# Reshaping a minibinder against a bacterial cupin protein

The surface this minibinder covers on its target, a bacterial cupin domain-containing protein, has two parts. The binder's helices rest against a loop and a neighbouring arginine-bearing strand, while its C-terminal tail reaches into a pocket lined with histidines and hydrophobic side chains. All structures and binding effects here are computed, with nothing measured in a laboratory.

Target sequence: MDDSKYGKYIITELKPDISPGGEDHLKLIYLDNEVIEGAFYVECVWIWPRLKLYPTQSGAKAHTHDFDEVITFFGTNPEDPHDLCGEIELWLEDEKHILNKSCLVFIPKGMKHCPLIIRRVDRPIFHFATGSSRTYKR

Starting binder: QEVKDMTEEEREAKAAEVQAIYDAHPGLTDSEVWEKLTPEQLAFVEGLKEWKVENMPESQLIIV

Co-folded model of the target and the binder:
């Protein structure tokens, strides 16, 4: 692997200047144009079952982007992979959605989205976000 | 009383009360612990998560 021609395209680490998160989540792997020239961004995150009630858990505030984005949430129930193993509240414009199934959410450019509130986590939830931009920005 | 109207001391005290229930049941899921909470305690847990989003620094949030 050390002398691989294409191994440089396999990303297994977080970008050095990104904090890996807190007790309720782990930012695991990150890609953008700085990591590989020409790449669009991807952030991969594990969301953990409860560790501490206070301070509060991870989330996100309402915002928009000038590019298209996909955000995902996958549960870890091997007997039912569609089971999210929790509840995540996501606002799309002025609509509140309670997510309890493994899902992918397409967010067209300009669509306001969030707050995102991680309400309940019974088993680890895998999340990633990606969009057609060389770096994440709001 | 809603979480947003509590003082920091009040939030910390109620959080400690509920945390003790979580800590007493380390093998249970969130769903299973929620069954052991009073309606007031559960409302506090839900309100705290909403309050966190409004009051947490952007650097502690995941990207979406």
């Amino acid at each position: 692997m050390d002398d691989s021609k294409y191994g440089k395209y396999i990303i297994t680490e977080l970008k050095p200047d990104i904090s890996p998160g807190g007790e309720d989540h782990l930012k695991l792997i990150y890609l953008d144009n700085e990591v590989i020239e020409g790449a669009f961004y991807v952030e991969c995150v594990w969301i953990w079952p409860r560790l501490k009630l206070y301070p509060t858990q991870s989330g996100a505030k309402a915002h928009t982007h000038d590019f298209d984005e996909v955000i995902t949430f996958f549960g870890t129930n091997p007997e039912d992979p569609h089971d999210l193993c929790g509840e995540i509240e996501l606002w799309l414009e002025d609509e509140k959605h309670i997510l309890n199934k493994s899902c992918l959410v397409f967010i067209p450019k300009g669509m306001k989205h969030c707050p995102l509130i991680i309400r309940r986590v019974d088993r680890p939830i895998f999340h990633f976000a990606t969009g057609s931009s060389r770096t994440y920005k709001r | 009383q809603e979480v947003k109207d509590m003082t920091e001391e009040e939030r910390e005290a109620k959080a400690a009360e509920v945390q003790a229930i979580y800590d007493a049941h380390p093998g249970l899921t969130d769903s299973e612990v929620w069954e052991k909470l009073t309606p007031e305690q559960l409302a506090f847990v839900e309100g705290l998560k909403e309050w966190k989003v409004e009051n947490m620094p952007e650097s502690q949030l995941i990207i979406v």

Each round makes replacements in the baseline, the best binder so far, and is judged against it.

## Round 1: V64Y

The binder's last residue, Val64, sits against target Ile71 and Cys114, its backbone hydrogen-bonded to His63, His65, His113 and Tyr136. Tyrosine here is predicted to weaken binding. The ring reaches target Phe73, Leu116 and His127, but the His113 bond disappears, suggesting that the bulk unseats the tail.

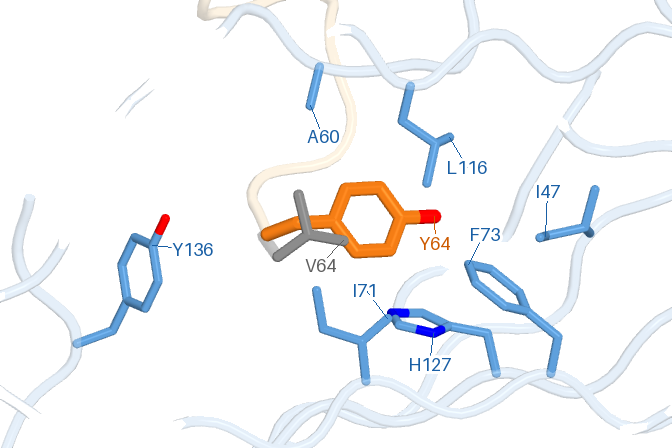
V64Y, with the old side chain gray, the new one orange, and target residues including Ile71, Phe73 and His127 blue. Dashes in these pictures mark polar contacts in a single prediction; the discussion ignores those that don't recur across predictions.

## Round 2: V53L/V64M

Val53, which touches target Lys61 and Ile117, changes along with the pocket residue Val64. Predicted binding is weaker. Met64 keeps all four backbone bonds and adds hydrophobic contacts, but binder Ile63 loses its bond to target His127, as in round 1. Crowding is plausible, although Leu53, which trades target Lys61 for Ala60, may contribute.

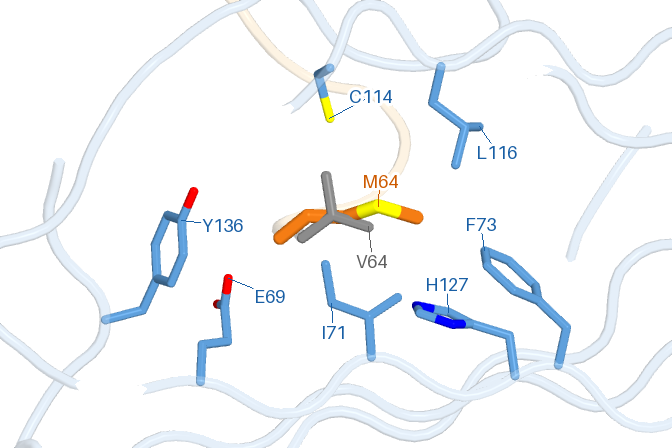
V64M among target Ile71, Phe73, Cys114 and Leu116.

## Round 3: D30L

Binder Asp30 lies against target Arg50 and Arg120, hydrogen-bonds to the Val121 backbone, and sits near the like-charged Asp122. Leucine brings a predicted loss, and the variant cannot be placed reliably. Aspartate's hydrogen bond and positive neighbours probably outweigh the repulsion.

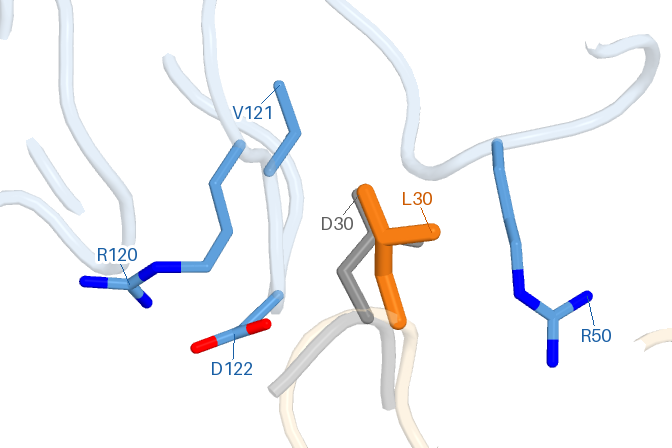
D30L laid onto the baseline pose, beside target Arg50, Arg120, Val121 and Asp122.

## Round 4: D30L/E58R/I62K

Asp30 changes with Glu58, which forms salt bridges to target Lys61 and Arg138, and Ile62, which contacts target His25, Val45 and His127. The predicted loss is large, with no dependable structure to inspect. Reversing a charge beside two basic residues may compound the cost of D30L.

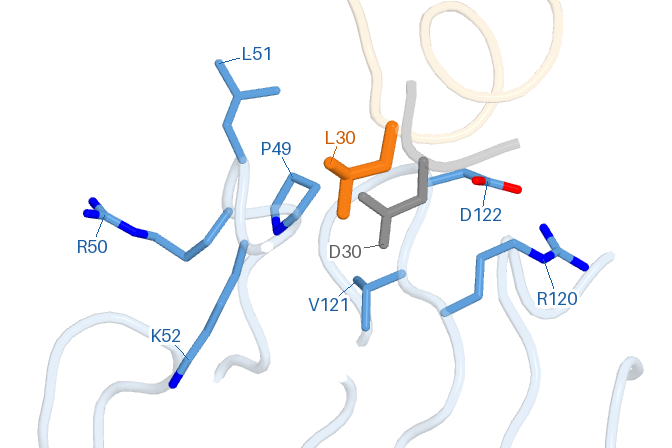
D30L near target Arg50, Leu51 and Arg120.

## Round 5: L28D/S59N/Q60N

The Leu28 backbone bonds to target Arg50, while Ser59 and Gln60 only graze target Lys27 and His25, respectively. Predicted binding is essentially unchanged, and the baseline stays. Asn60 gains a backbone bond to target Lys27 as position 28 loses its bond, so the effects may cancel.

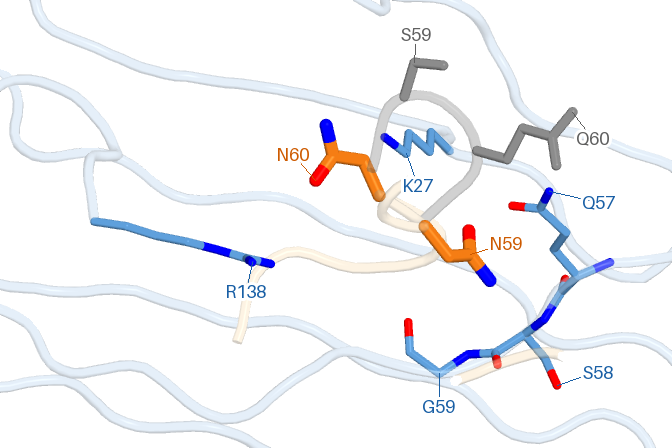
Q60N and S59N near target Lys27 and Gln57, with the old binder laid onto the new pose.

## Round 6: T29R

Thr29, just before the binder's second helix, rests on target Asp122. The replacement is predicted to weaken binding. Despite its complementary charge, Arg29 finds no lasting partner, and binder Asp30 and Ser31 lose contacts with target Arg120. A compact residue may seat this helix better.

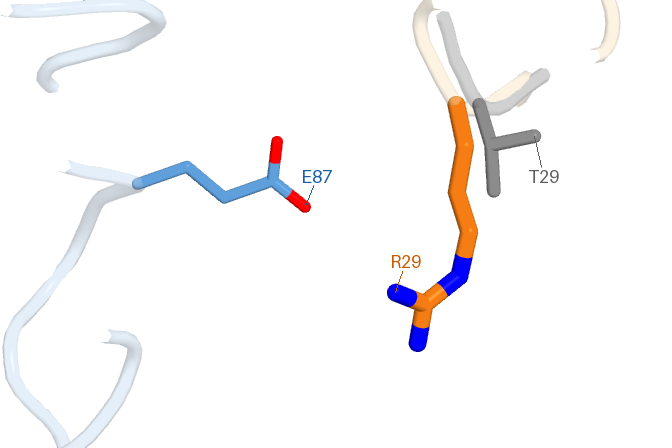
T29R and target Glu87, with the old binder laid onto the new pose.

## Round 7: T29Y/D30W

Aromatic rings replace Thr29 and Asp30, both beside target Asp122. The result is a predicted loss. Tyr29 still touches Asp122 and Trp30 spreads across target Arg50, Leu51 and Arg119 to Val121, but this packing apparently cannot make up for the missing hydrogen bond to Val121.

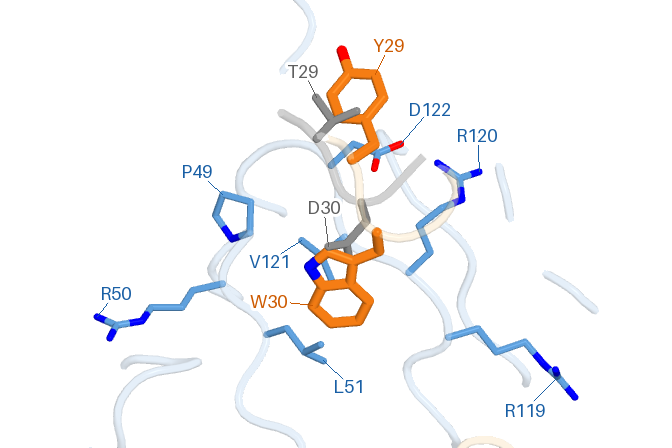
D30W and T29Y beside target Arg50, Arg120 and Asp122.

## Round 8: S31L/K49L/K52R

Binder Ser31 hydrogen-bonds to target Arg120 and Asp122, Lys49 leans on target Arg119, and binder Lys52 bonds to the target's Thr56 backbone. Predicted binding stays about level, so nothing is kept. Leu31 meets target Arg120, Leu49 meets target Ile117, and Arg52 bonds to the backbone of the target's own Lys52. These contacts may offset the lost bonds.

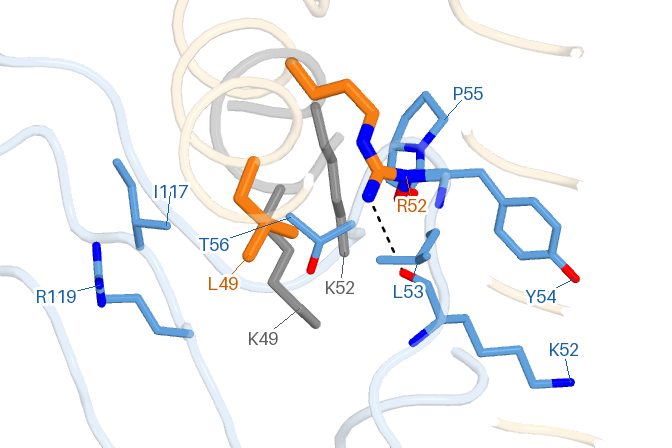
K52R and K49L with target Lys52, Thr56, Ile117 and Arg119.

## Round 9: T29R/D30I

Thr29 and Asp30 change again, where they meet target Val121 and Asp122. Predicted binding weakens, and the binder's placement is uncertain. T29R is unfavourable alone, and isoleucine cannot supply aspartate's side-chain hydrogen bond, so both may contribute.

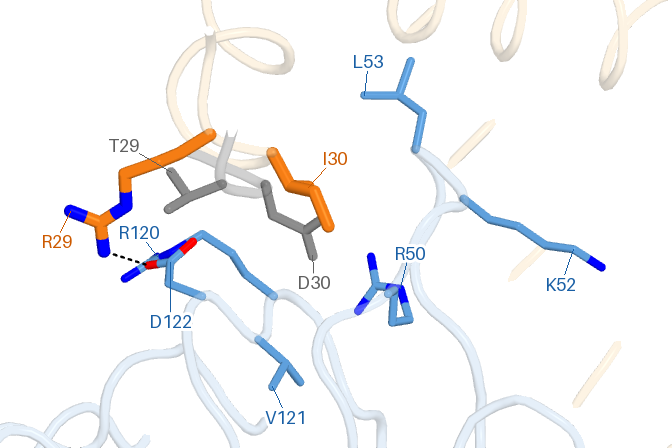
D30I and T29R near target Arg50, Arg120 and Asp122.

## Round 10: D30R/V64K

Positive charges replace Asp30, beside target Arg50 and Arg120, and Val64, against target Ile71 and Cys114. Predicted binding is far weaker. No trustworthy pose emerges, but repulsion from the arginines and burial of a charge in the pocket are both plausible costs.

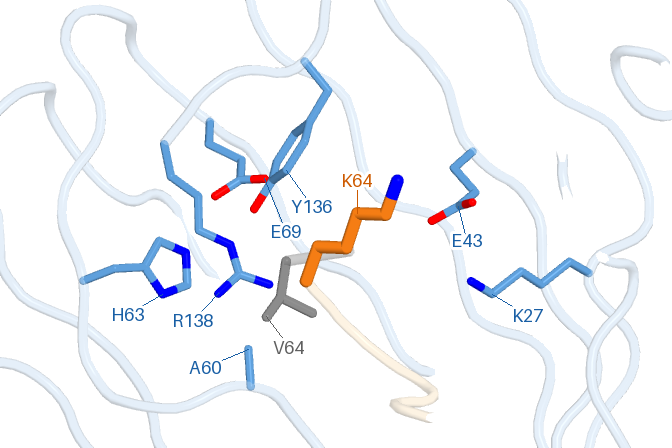
V64K with target Glu43, His63, Glu69 and Tyr136.

## Round 11: D30F

Phenylalanine replaces Asp30, the partner of the target's Val121 backbone. This is predicted to weaken binding, and the geometry is unresolved. Like every other replacement tried here, it lacks a negative, hydrogen-bond-accepting side chain, which may be the common problem.

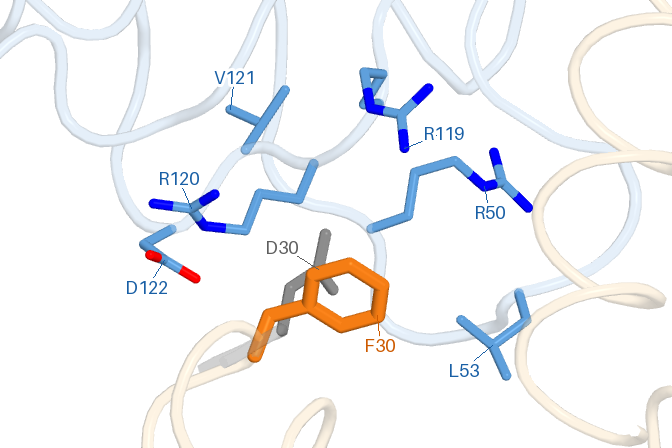
D30F near target Arg50, Arg120 and Val121.

## Round 12: V18I/Y22L/D30L

In the first helix, Val18 touches target Leu53 and Tyr22 brushes target Arg50; both change along with Asp30, another neighbour of Arg50. A large predicted loss follows, without a reliable pose. It exceeds that of D30L alone, suggesting that the helix replacements add a cost.

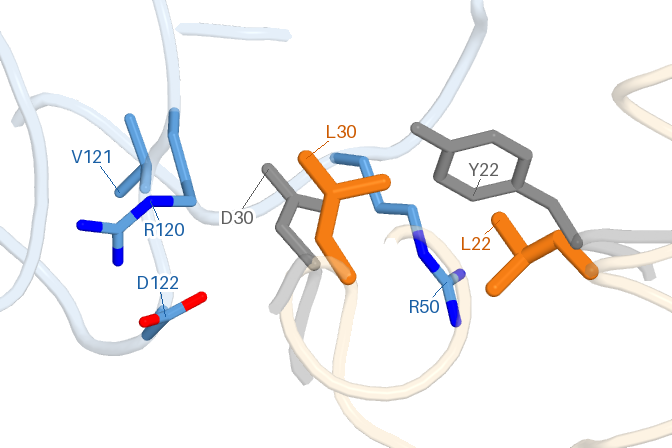
D30L and Y22L laid onto the baseline pose, near target Arg50 and Arg120.

## Round 13: V64Q

Glutamine takes Val64's place against target Ile71 and Cys114. Predicted binding is weaker, and the new contacts cannot be assigned with confidence. Every replacement tried here is larger than valine, so size may matter as well as polarity.

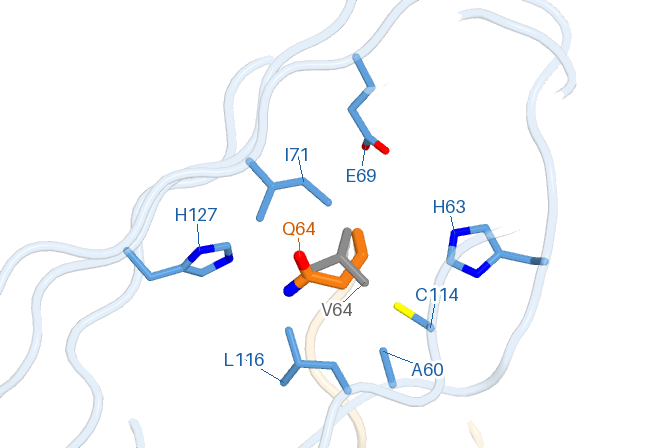
V64Q among target His63, Ile71, Cys114 and Leu116.

## Round 14: K49Q

Lys49, in the binder's third helix, lies against target Arg119. Glutamine is predicted to strengthen binding, and K49Q enters the baseline. Gln49 keeps that contact, hydrogen-bonds to the Arg119 backbone and also touches target Gln57. The new bond and the removal of a positive charge beside arginine probably help.

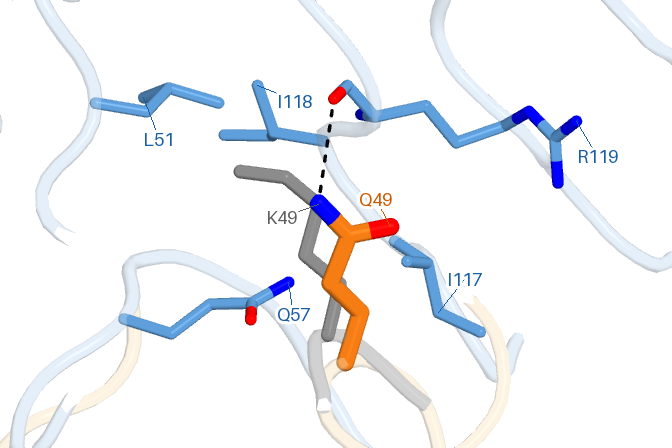
K49Q with target Gln57, Ile117 and Arg119.

## Round 15: W34F/I63R

Trp34 covers target Arg119 and Arg120, while Ile63 contacts target Tyr41, Glu43, Ala129 and Tyr136. The pair gives a predicted gain, and both are carried forward. Phe34 rests on target Leu51 and Arg120, and Arg63 forms a salt bridge with target Glu43 despite the nearby Lys27. Pairing that acid is an attractive explanation, but neither replacement is tested alone.

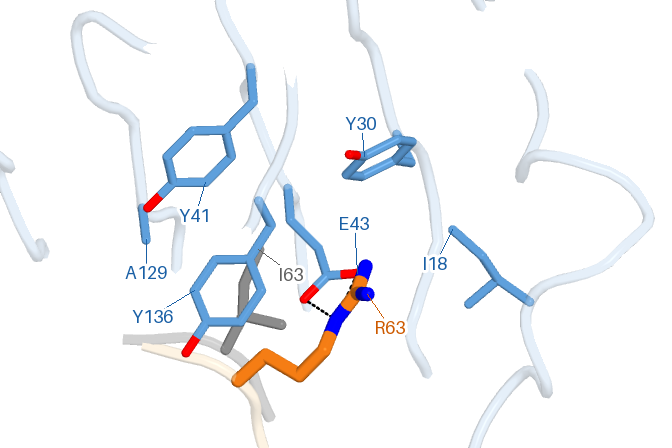
I63R with target Tyr41, Glu43 and Tyr136.

## Round 16: P26Y/F34D/L48I

Pro26 skims target Arg50, Phe34 touches target Leu51 and Arg120, and Leu48 sits on target Leu53 and Tyr54. This combination is predicted to weaken binding greatly. Tyr26 and Ile48 keep similar contacts, while Asp34 forms a salt bridge to Arg120 but leaves Leu51. Lost aromatic packing may outweigh the charge pair, though the three effects cannot be separated.

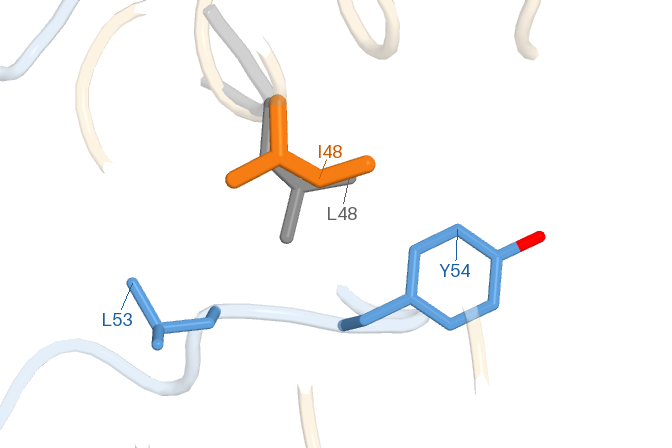
L48I against target Leu53 and Tyr54.

## Round 17: P26E/Q49P/Q60D

In the current baseline, all three residues touch the target only lightly: Pro26 at Arg50, Gln49 around Ile117, and Gln60 around His25. The outcome is a predicted loss. Asp60 gains a backbone bond to target His25, Glu26 and Pro49 remain peripheral, and binder Val45 leaves target Leu53. These contacts offer no clear explanation.

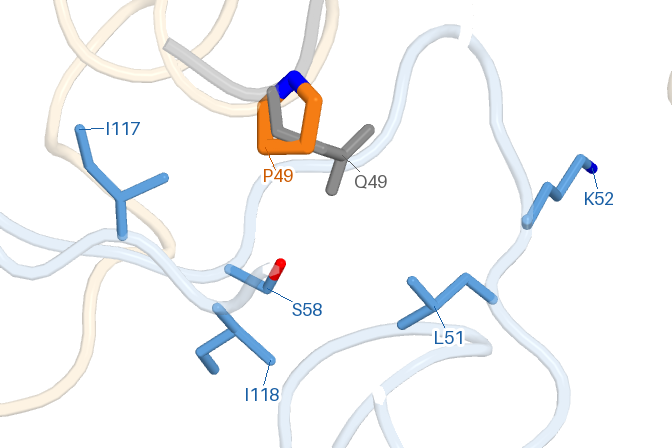
Q49P near target Leu51, Ile117 and Ile118.

## Round 18: E35K/E46N/Q49P

Glu35 has no steady target partner, Glu46 grazes target Arg119, and Gln49 brushes target Leu51, Ile117 and Ile118. Predicted binding is stronger, and all three replacements join the baseline.

The binder shifts its pose. The Asn46 backbone bonds to target Arg119, Pro49 meets target Pro55 and Arg119, and Lys35 stays unpaired. Binder Tyr22 and Val33 reach target Leu51, while Glu8 and Glu12 leave target Tyr54. Since Q49P also appears in round 17, the benefit probably depends on the combination and its new seating.

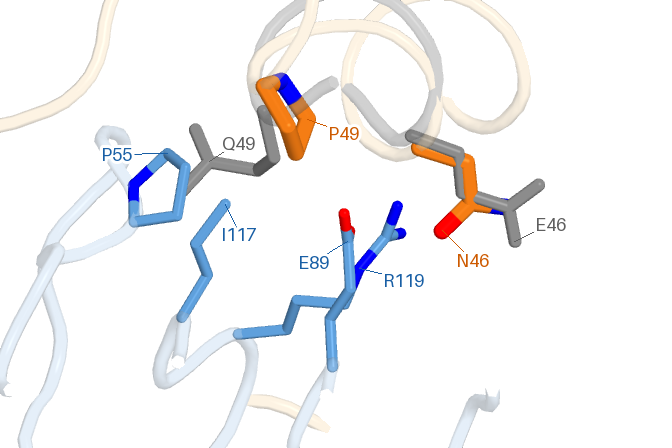
Q49P and E46N near target Pro55 and Arg119, with the old binder laid onto the new pose.

## Round 19: I62N

Ile62 contacts target His25, Val45 and His127 and pairs backbone to backbone with Ser58. Asparagine leaves predicted binding about the same and is not kept. It preserves the backbone pairing and adds a hydrogen bond to Ser58, perhaps compensating for the lost packing.

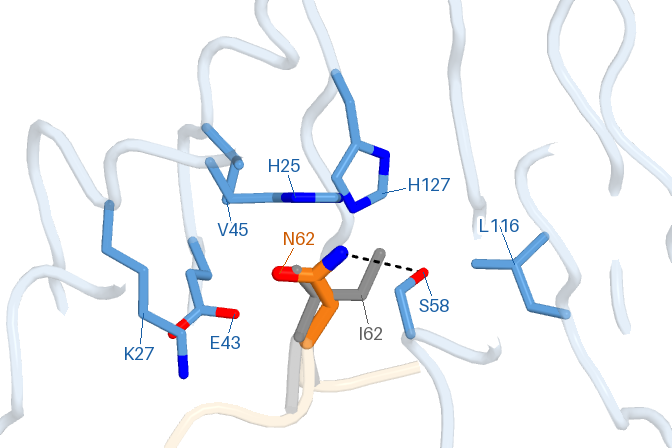
I62N with target His25, Val45, Ser58 and His127.

## What the predictions favour

The best design is the round 18 baseline, carrying W34F/E35K/E46N/K49P/I63R relative to the start. Its predicted binding is far stronger than the starting binder's, and its interface is modelled with confidence.

Final binder: QEVKDMTEEEREAKAAEVQAIYDAHPGLTDSEVFKKLTPEQLAFVNGLPEWKVENMPESQLIRV

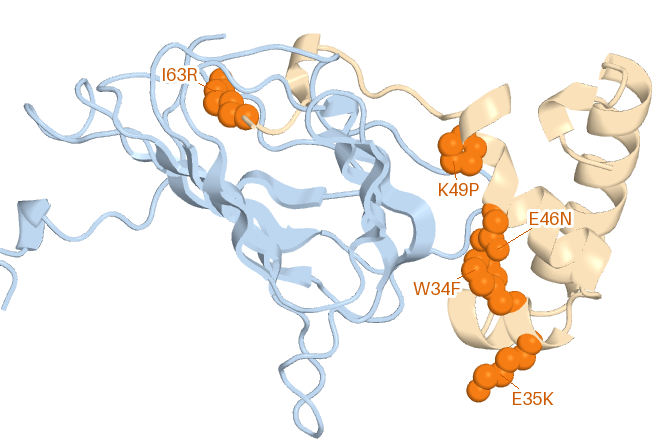
The final complex, with the target pale blue, the binder pale orange, and side chains that differ from the start as orange spheres.

In the pocket, the predictions favour a small hydrophobic Val64 whose backbone bonds to target His63, His65 and Tyr136. Next to it, Arg63 pairs with target Glu43, while position 62 accepts isoleucine or asparagine with its backbone pairing intact.

Against target Arg120 to Asp122, they favour a compact Thr29, a hydrogen-bond-accepting Asp30 and an aromatic residue at position 34. Beside target Arg119, they favour neutral residues: glutamine at 49, or proline there together with Asn46 and Lys35. Binder Val18, Tyr22, Val33 and Leu48 provide hydrophobic cover for the target loop from Leu51 to Pro55.

The predictions argue against enlarging Val64, giving Asp30 a hydrophobic or basic replacement, or putting arginine at 29. They also disfavour aspartate at 34 and reversing Glu58, the partner of target Arg138, although that evidence comes only from combined replacements.